The target is the bacterial flagellar basal body rod protein FlgB.

Target sequence: MSLFDSTQLALETAMRGASMRQELLTNNLANINTPGYQRQDLDFHSALKSAQASGVDPTEVSFRPSTDPTRTVRADGSGLDADQESATLAKNTLEYQALVQVLGARNTIMQIAMGVR

Starting binder: SYAKKLFAKLLAMSEVAASVIERMPDPDPFLLIIAANFLLDLAKYAREHGVPVSPRMRRVHERFQRIFEEKFGGKDEQIRRILERIAEEMGK

Predicted starting complex, target first:
């Protein structure tokens, strides 16, 4: 049955977005002391939220990393806050784990339904 | 009977989703949008297959409403619409 297919695809796409964001946030921390480095991020939530509202296929959502020139590492060490970057990374990790947990439960339920027949 | 068993397991998934969101510090509204859309699909499934709306299903809907108010200040228009649609599908 195709029941909940859109939700499955949105979950899988959200996991891909969170994984991409994890890499960008990790790079921010790796470059916390690199003068001239501009903070990178990815707002996959807005893209998926818009797709859900419009009925657009979530798998066709394109994720586009961005930089913020106002968040540039300066020679004096200012510009990025390592504690805040670490907190943002931890939050993204928790979100990814939450998506894995929900998708895993859905897959287990669907497998049982097909096998019980 | 198969539909009832599947329905019960899918409703349990909605409860897992609620529990996950409740434990997260500062969750993104997107997570509730996905979870609420899943409950909406479940409400449509129940109506289409003659599965009566249970007290358990009503409690999950109320739980999502509480999360909406407490974690998001009741402010996201997309979430509000989905929660209203769930109520409509359940006959309220």
């Amino acid at each position: 049955m195709s029941l909940f297919d859109s939700t499955q695809l949105a979950l899988e796409t959200a996991m891909r977005g969170a994984s991409m964001r994890q890499e960008l946030l990790t790079n921010n921390l790796a470059n916390i002391n690199t003068p001239g480095y501009q903070r990178q991020d990815l707002d996959f939530h807005s893209a998926l939220k818009s797709a859900q509202a419009s009925g657009v296929d979530p798998t066709e959502v394109s994720f586009r990393p961005s930089t913020d020139p106002t968040r540039t590492v300066r020679a004096d060490g200012s510009g990025l806050d390592a504690d805040q970057e670490s907190a943002t990374l931890a939050k993204n990790t928790l979100e990814y784990q939450a998506l894995v947990q929900v998708l895993g439960a859905r897959n287990t339920i669907m497998q049982i339904a097909m096998g019980v027949r | 009977s198969y539909a009832k068993k599947l329905f019960a397991k899918l409703l349990a998934m909605s409860e897992v989703a609620a529990s996950v969101i409740e434990r997260m510090p500062d969750p993104d509204p997107f997570l509730l949008i996905i979870a609420a859309n899943f409950l909406l699909d479940l409400a449509k499934y129940a109506r289409e297959h003659g599965v009566p709306v249970s007290p358990r299903m009503r409690r999950v809907h109320e739980r999502f409403q509480r999360i909406f108010e407490e974690k998001f200040g009741g402010k996201d228009e997309q979430i509000r619409r989905i929660l209203e649609r769930i109520a409509e599908e359940m006959g309220k």

Every structure and every change in binding described here is a computer prediction rather than a laboratory observation.

What happens when the binder's loop takes a swap of D to S at position 26?

Prediction: The calculation disfavors it. Binder D26 forms a salt bridge and a backbone hydrogen bond with target K91, and with serine the binder cannot be placed reliably. Losing the negative charge opposite that lysine is a likely cause. The starting design remains the template, the best version so far, on which each new swap is made.

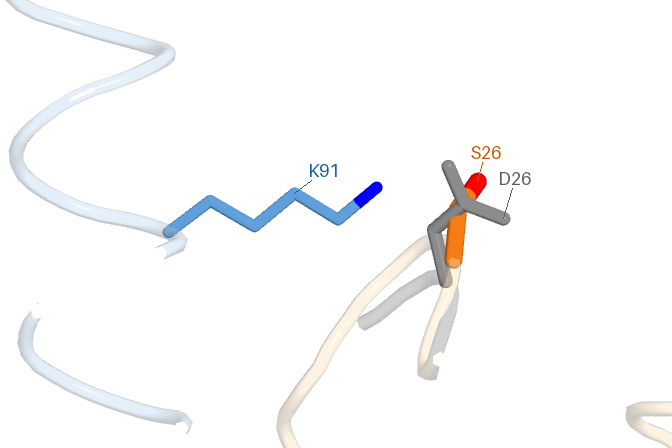
D to S at binder position 26 beside target K91, with the old side chain gray, the new one orange and the target blue. Throughout, dashed lines are the polar contacts of just the one model drawn; a bond that most other predictions lack is treated as absent in the text.

How does I to N at position 34, in the binder's second helix, fare?

Prediction: This swap is predicted to be harmful. Binder I34 rests against target L11, while the asparagine variant yields no trustworthy complex. A polar amide is probably a poor partner for a leucine, which offers its side chain no hydrogen bonds.

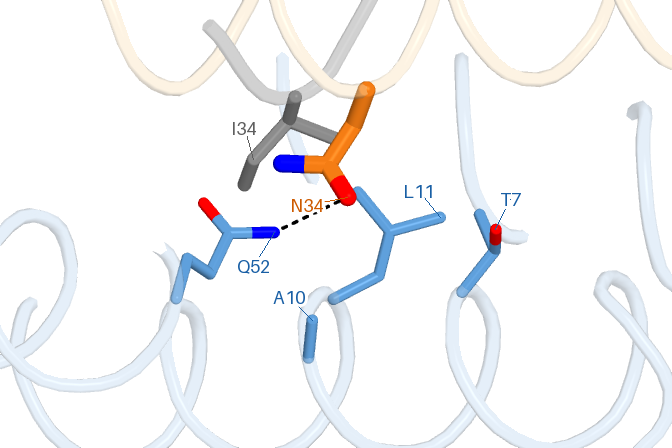
I to N at binder position 34, with target T7, A10, L11 and Q52.

What about F to D at position 30, a turn earlier on that helix?

Prediction: Aspartate is disfavored. The ring of binder F30 lies among target A14, H45, L48 and K49, and after the swap the binding arrangement is uncertain. A short, charged side chain presumably cannot cover the surface that the ring does.

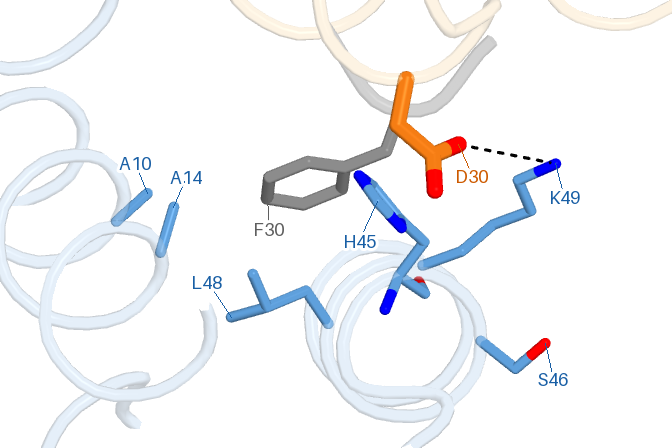
F to D at binder position 30, near target A14, H45, L48 and K49.

Does Y to V at position 45, farther along the helix, make a difference?

Prediction: Yes, it is expected to be harmful, and the template is unchanged. Binder Y45 leans on target L3, but no dependable model emerges with valine. Although hydrophobic, valine may be too short to reach, and its branching near the backbone suits helices less well.

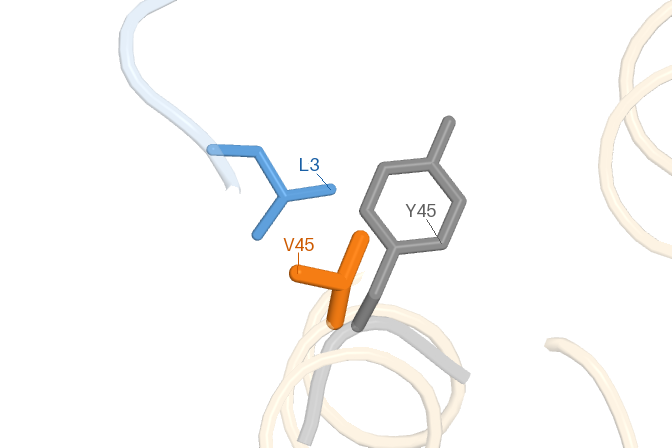
Y to V at binder position 45 beside target L3, with the variant overlaid on the template's pose.

What does K to I at position 9, in the binder's first helix, do?

Prediction: The calculation favors it, and this variant becomes the template. Binder K9 lay against target I109 and I112; I9 meets I109 and A113. These partners are nonpolar, so an uncharged side chain plausibly suits them better. Elsewhere, binder V20, M24 and D26 gain packing against target V102, A98 and K91, respectively.

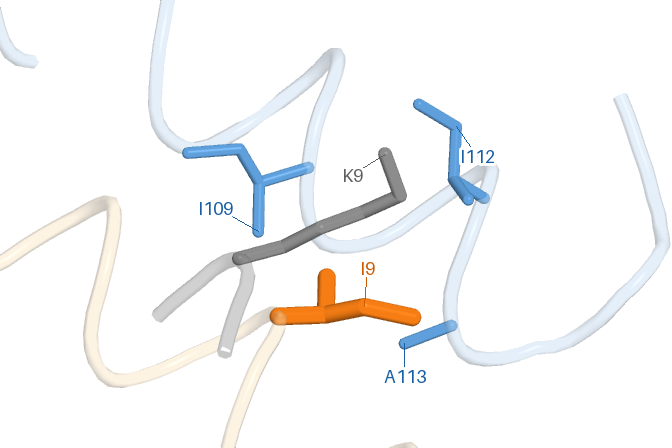
K to I at binder position 9, with target I109, I112 and A113.

And a charge reversal, R to E at position 23?

Prediction: It comes out as harmful in the calculation. Binder R23, in the first helix, hydrogen-bonds to target Q101, whereas glutamate finds no lasting partner. Arginine's reach and its ability to donate hydrogen bonds seem to matter. Nearby, binder V20 also loses touch with target V102.

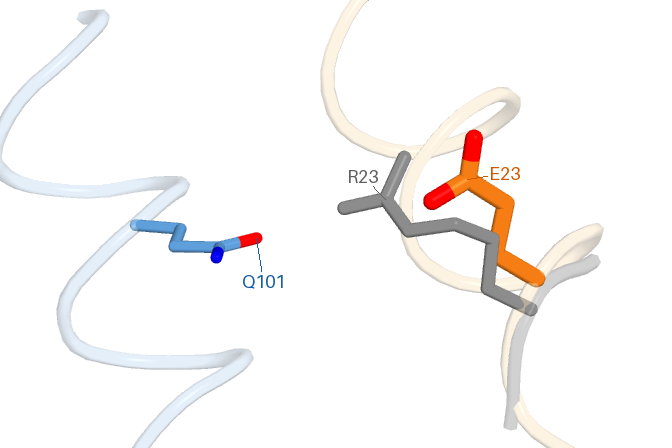
R to E at binder position 23, next to target Q101.

How does the second helix take D to M at position 41?

Prediction: Methionine is disfavored. Binder D41 touches target F4, while M41 touches L3 instead. The first helix gains some contacts, but binder I34 loses target A10 and L11, and binder F38 loses target F4. Those losses along the second helix may outweigh the gains.

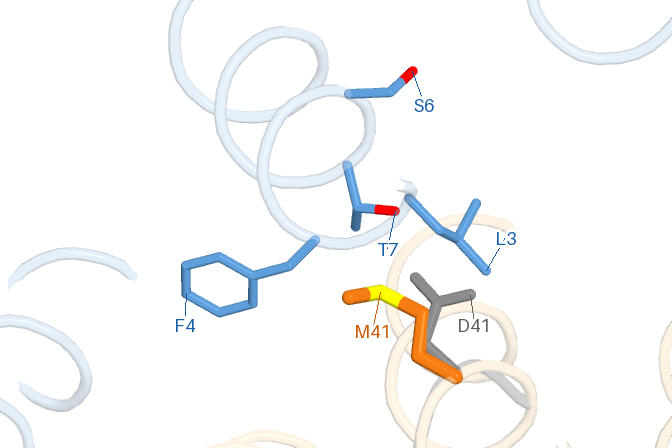
D to M at binder position 41, with target L3, F4, S6 and T7.

What follows from D to A at position 28, in the loop before that helix?

Prediction: The swap is predicted to be harmless but no improvement, so D28 stays. Alanine gives up the aspartate's hydrogen bond to target H45 while still touching that residue. With other contacts shifting both ways, this bond appears dispensable.

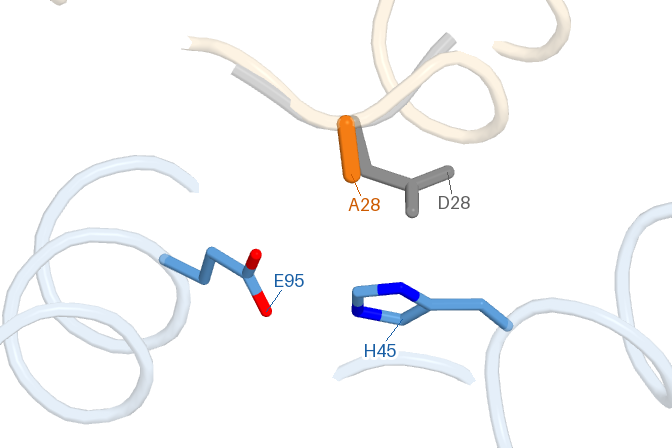
D to A at binder position 28, near target H45 and E95.

What is the effect of V to W at position 16, in the first helix?

Prediction: It is strongly disfavored by the calculation. Binder V16 sits against target A105, and the tryptophan variant has no convincing placement. Valine facing alanine suggests closely spaced helices, with too little room for a double ring.

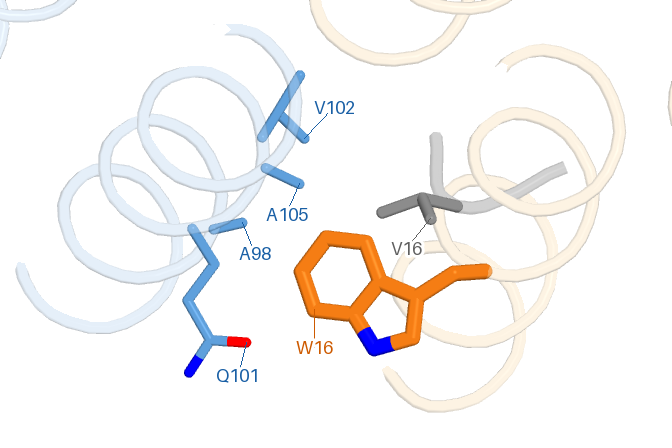
V to W at binder position 16, with target A98, Q101, V102 and A105.

Where does F to S at position 38, in the second helix, lead?

Prediction: The computed effect is about neutral, and the template keeps F38. The ring lies on target F4 and T7; serine leaves F4 but still touches T7 and adds a hydrogen bond to it. That polar contact may help offset the lost packing.

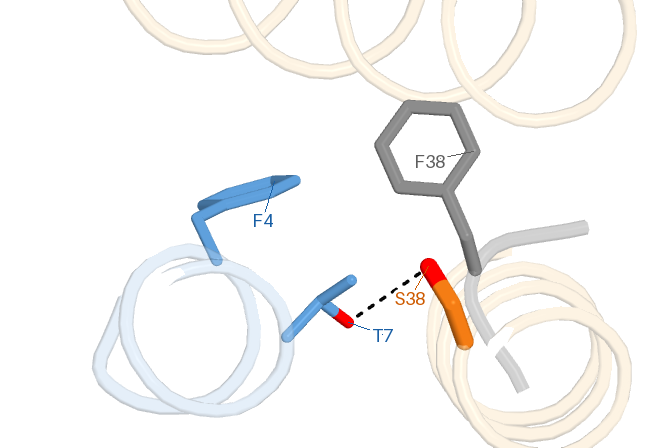
F to S at binder position 38, beside target F4 and T7.

What if the swap is D to L at position 41?

Prediction: Leucine is predicted to be harmless, though not enough of a change to replace the template. It keeps the aspartate's contact with target F4 and adds L3. Binder I34 loses target A10 but, unlike in the methionine round, holds on to L11, which could explain the difference. Neither hydrophobic replacement beats aspartate.

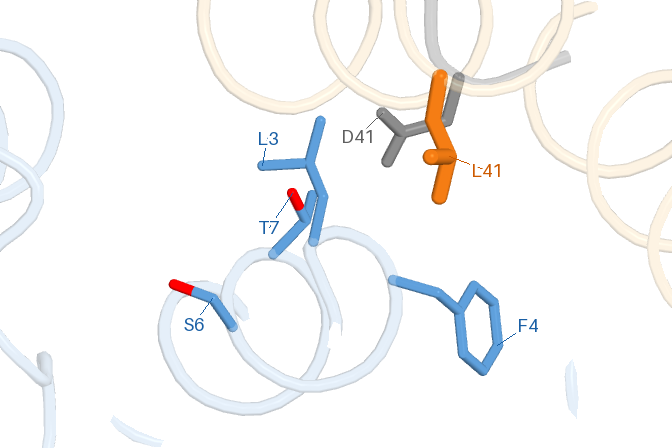
D to L at binder position 41, among target L3, F4, S6 and T7.

How does L to G at position 10, in the first helix, turn out?

Prediction: It is predicted to be helpful, and G10 joins I9 in the template. Binder L10 pressed against target F4, which glycine only grazes. Binder L6 and M13 now reach F4 instead, and binder F30 picks up target F44. Glycine usually destabilizes a helix, but removing the leucine may let its neighbors settle around the target's ring.

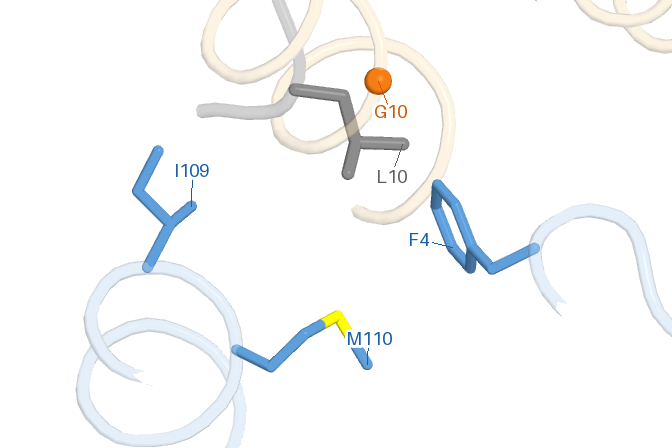
L to G at binder position 10, with target F4, I109 and M110.

What comes of I to Y at position 9?

Prediction: The calculation strongly favors tyrosine, which enters the template. In the previous template, binder I9 touches target F4, I109, M110 and A113. Y9 trades A113 for M1, Q8 and R106, and hydrogen-bonds to Q8. The large ring with its polar tip seems to bridge the target's two end segments more fully.

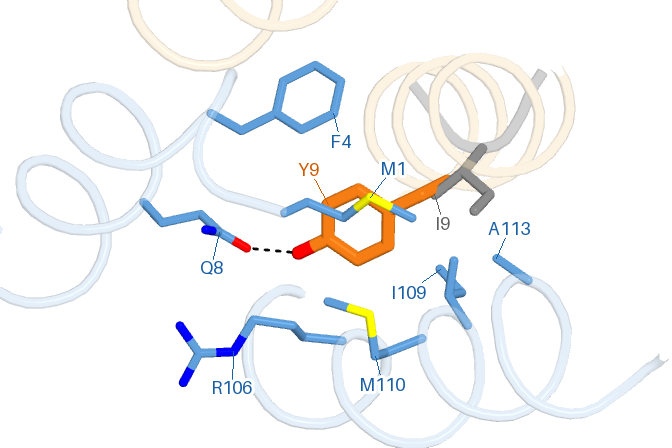
I to Y at binder position 9, with target M1, F4, Q8, R106, I109, M110 and A113.

And Y to L at position 9?

Prediction: This one is disfavored, so Y9 stays. Leucine contacts target I109, I112 and A113, giving up the tyrosine's reach to M1, F4, Q8, R106 and M110. Hydrophobic character alone apparently does not supply what tyrosine does.

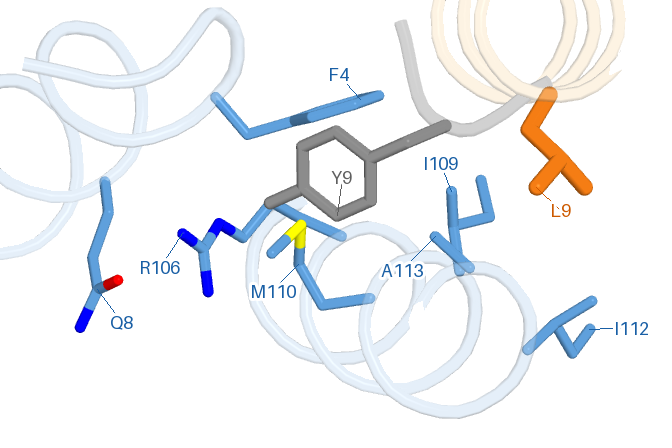
Y to L at binder position 9, near target F4, Q8, I109, I112 and A113.

What does a round with F to L at position 38 bring?

Prediction: The swap is predicted to be very harmful. In this template binder F38 contacts target F4, T7, Q8 and L11, and with leucine the complex cannot be modelled with confidence. The contacts do not readily explain why leucine fails where serine was tolerated. The template has changed between those rounds, however, so the two are not a direct comparison.

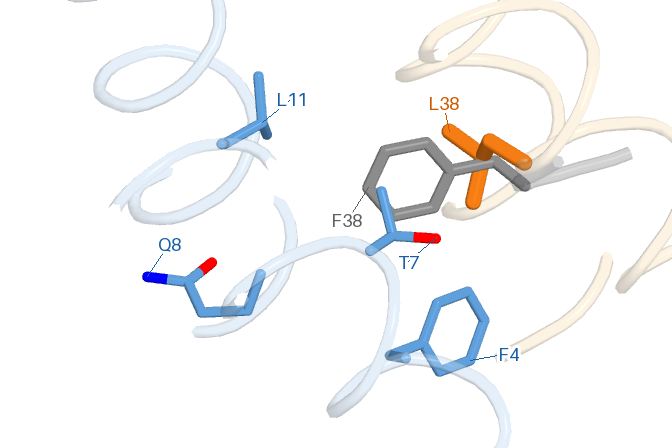
F to L at binder position 38, with target F4, T7, Q8 and L11.

What happens when D to E at position 28, F to Y at position 30 and F to E at position 38 are made together?

Prediction: The combination is favored, and all three swaps are kept. Binder E28 retains the packing and hydrogen bond with target H45 and adds a salt bridge to K91. Binder Y30 stays on target A14, H45 and L48, leaves K49, and gains F44 and E95, with a hydrogen bond to the latter. Binder E38 still touches target F4 and T7, loses Q8 and L11, and forms a salt bridge with R106.

Each new side chain preserves some of the old packing while adding a polar partner. That may be why the set helps, but no single swap can be given the credit.

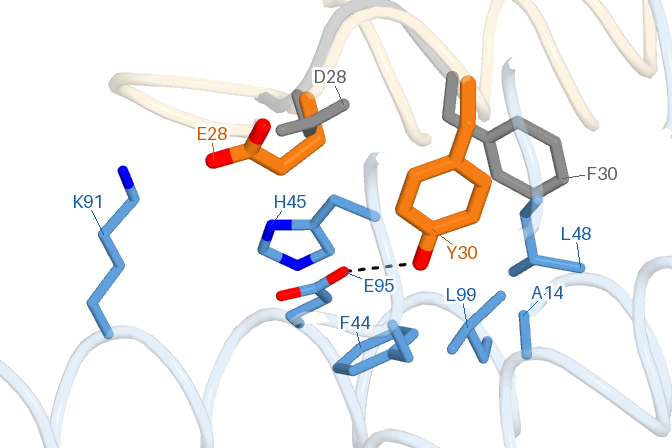
F to Y at binder position 30 and D to E at position 28, with target A14, F44, H45, L48, K91, E95 and L99.

That round gives the best design overall, which the calculation favors over the start by a wide margin. It carries Y9, G10, E28, Y30 and E38.

Final binder: SYAKKLFAYGLAMSEVAASVIERMPDPEPYLLIIAANELLDLAKYAREHGVPVSPRMRRVHERFQRIFEEKFGGKDEQIRRILERIAEEMGK

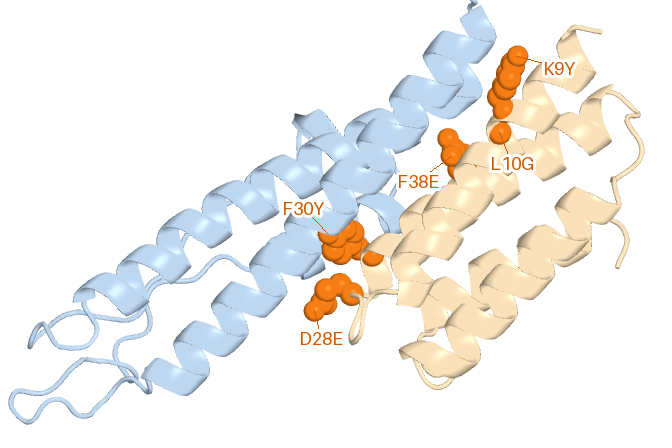
The whole final complex, with the target pale blue, the binder pale orange and the side chains that differ from the start as orange spheres.

So what does FlgB want from a binder? Along the binder's first helix, the predictions favor nonpolar packing with carefully matched sizes. Tyrosine is the preferred residue tried at position 9. In the final complex it lies on target I109, I112 and A113 without the hydrogen bond to Q8, so that bond may not be the source of its advantage. Glycine is favored over leucine at position 10, with binder L6 and M13 covering target F4, and a compact valine suits position 16.

On the second helix, the predictions favor an aromatic ring at position 30, a hydrophobic isoleucine at 34 against target L11, and tyrosine at 45 against target L3. Around this packing they favor complementary polar groups: binder R23 for target Q101, and an acid at position 26 for target K91. Glutamates at 28 and 38, facing target K91 and R106, are supported as a set with binder Y30.

The swaps to avoid, by these calculations, are great bulk at position 16, small polar residues at 30 or 34, valine at 45, charge reversal at 23 and loss of the acid at 26. Extra hydrophobicity at 41 brings no predicted gain, and at 38 even a conservative-looking leucine can be strongly disfavored.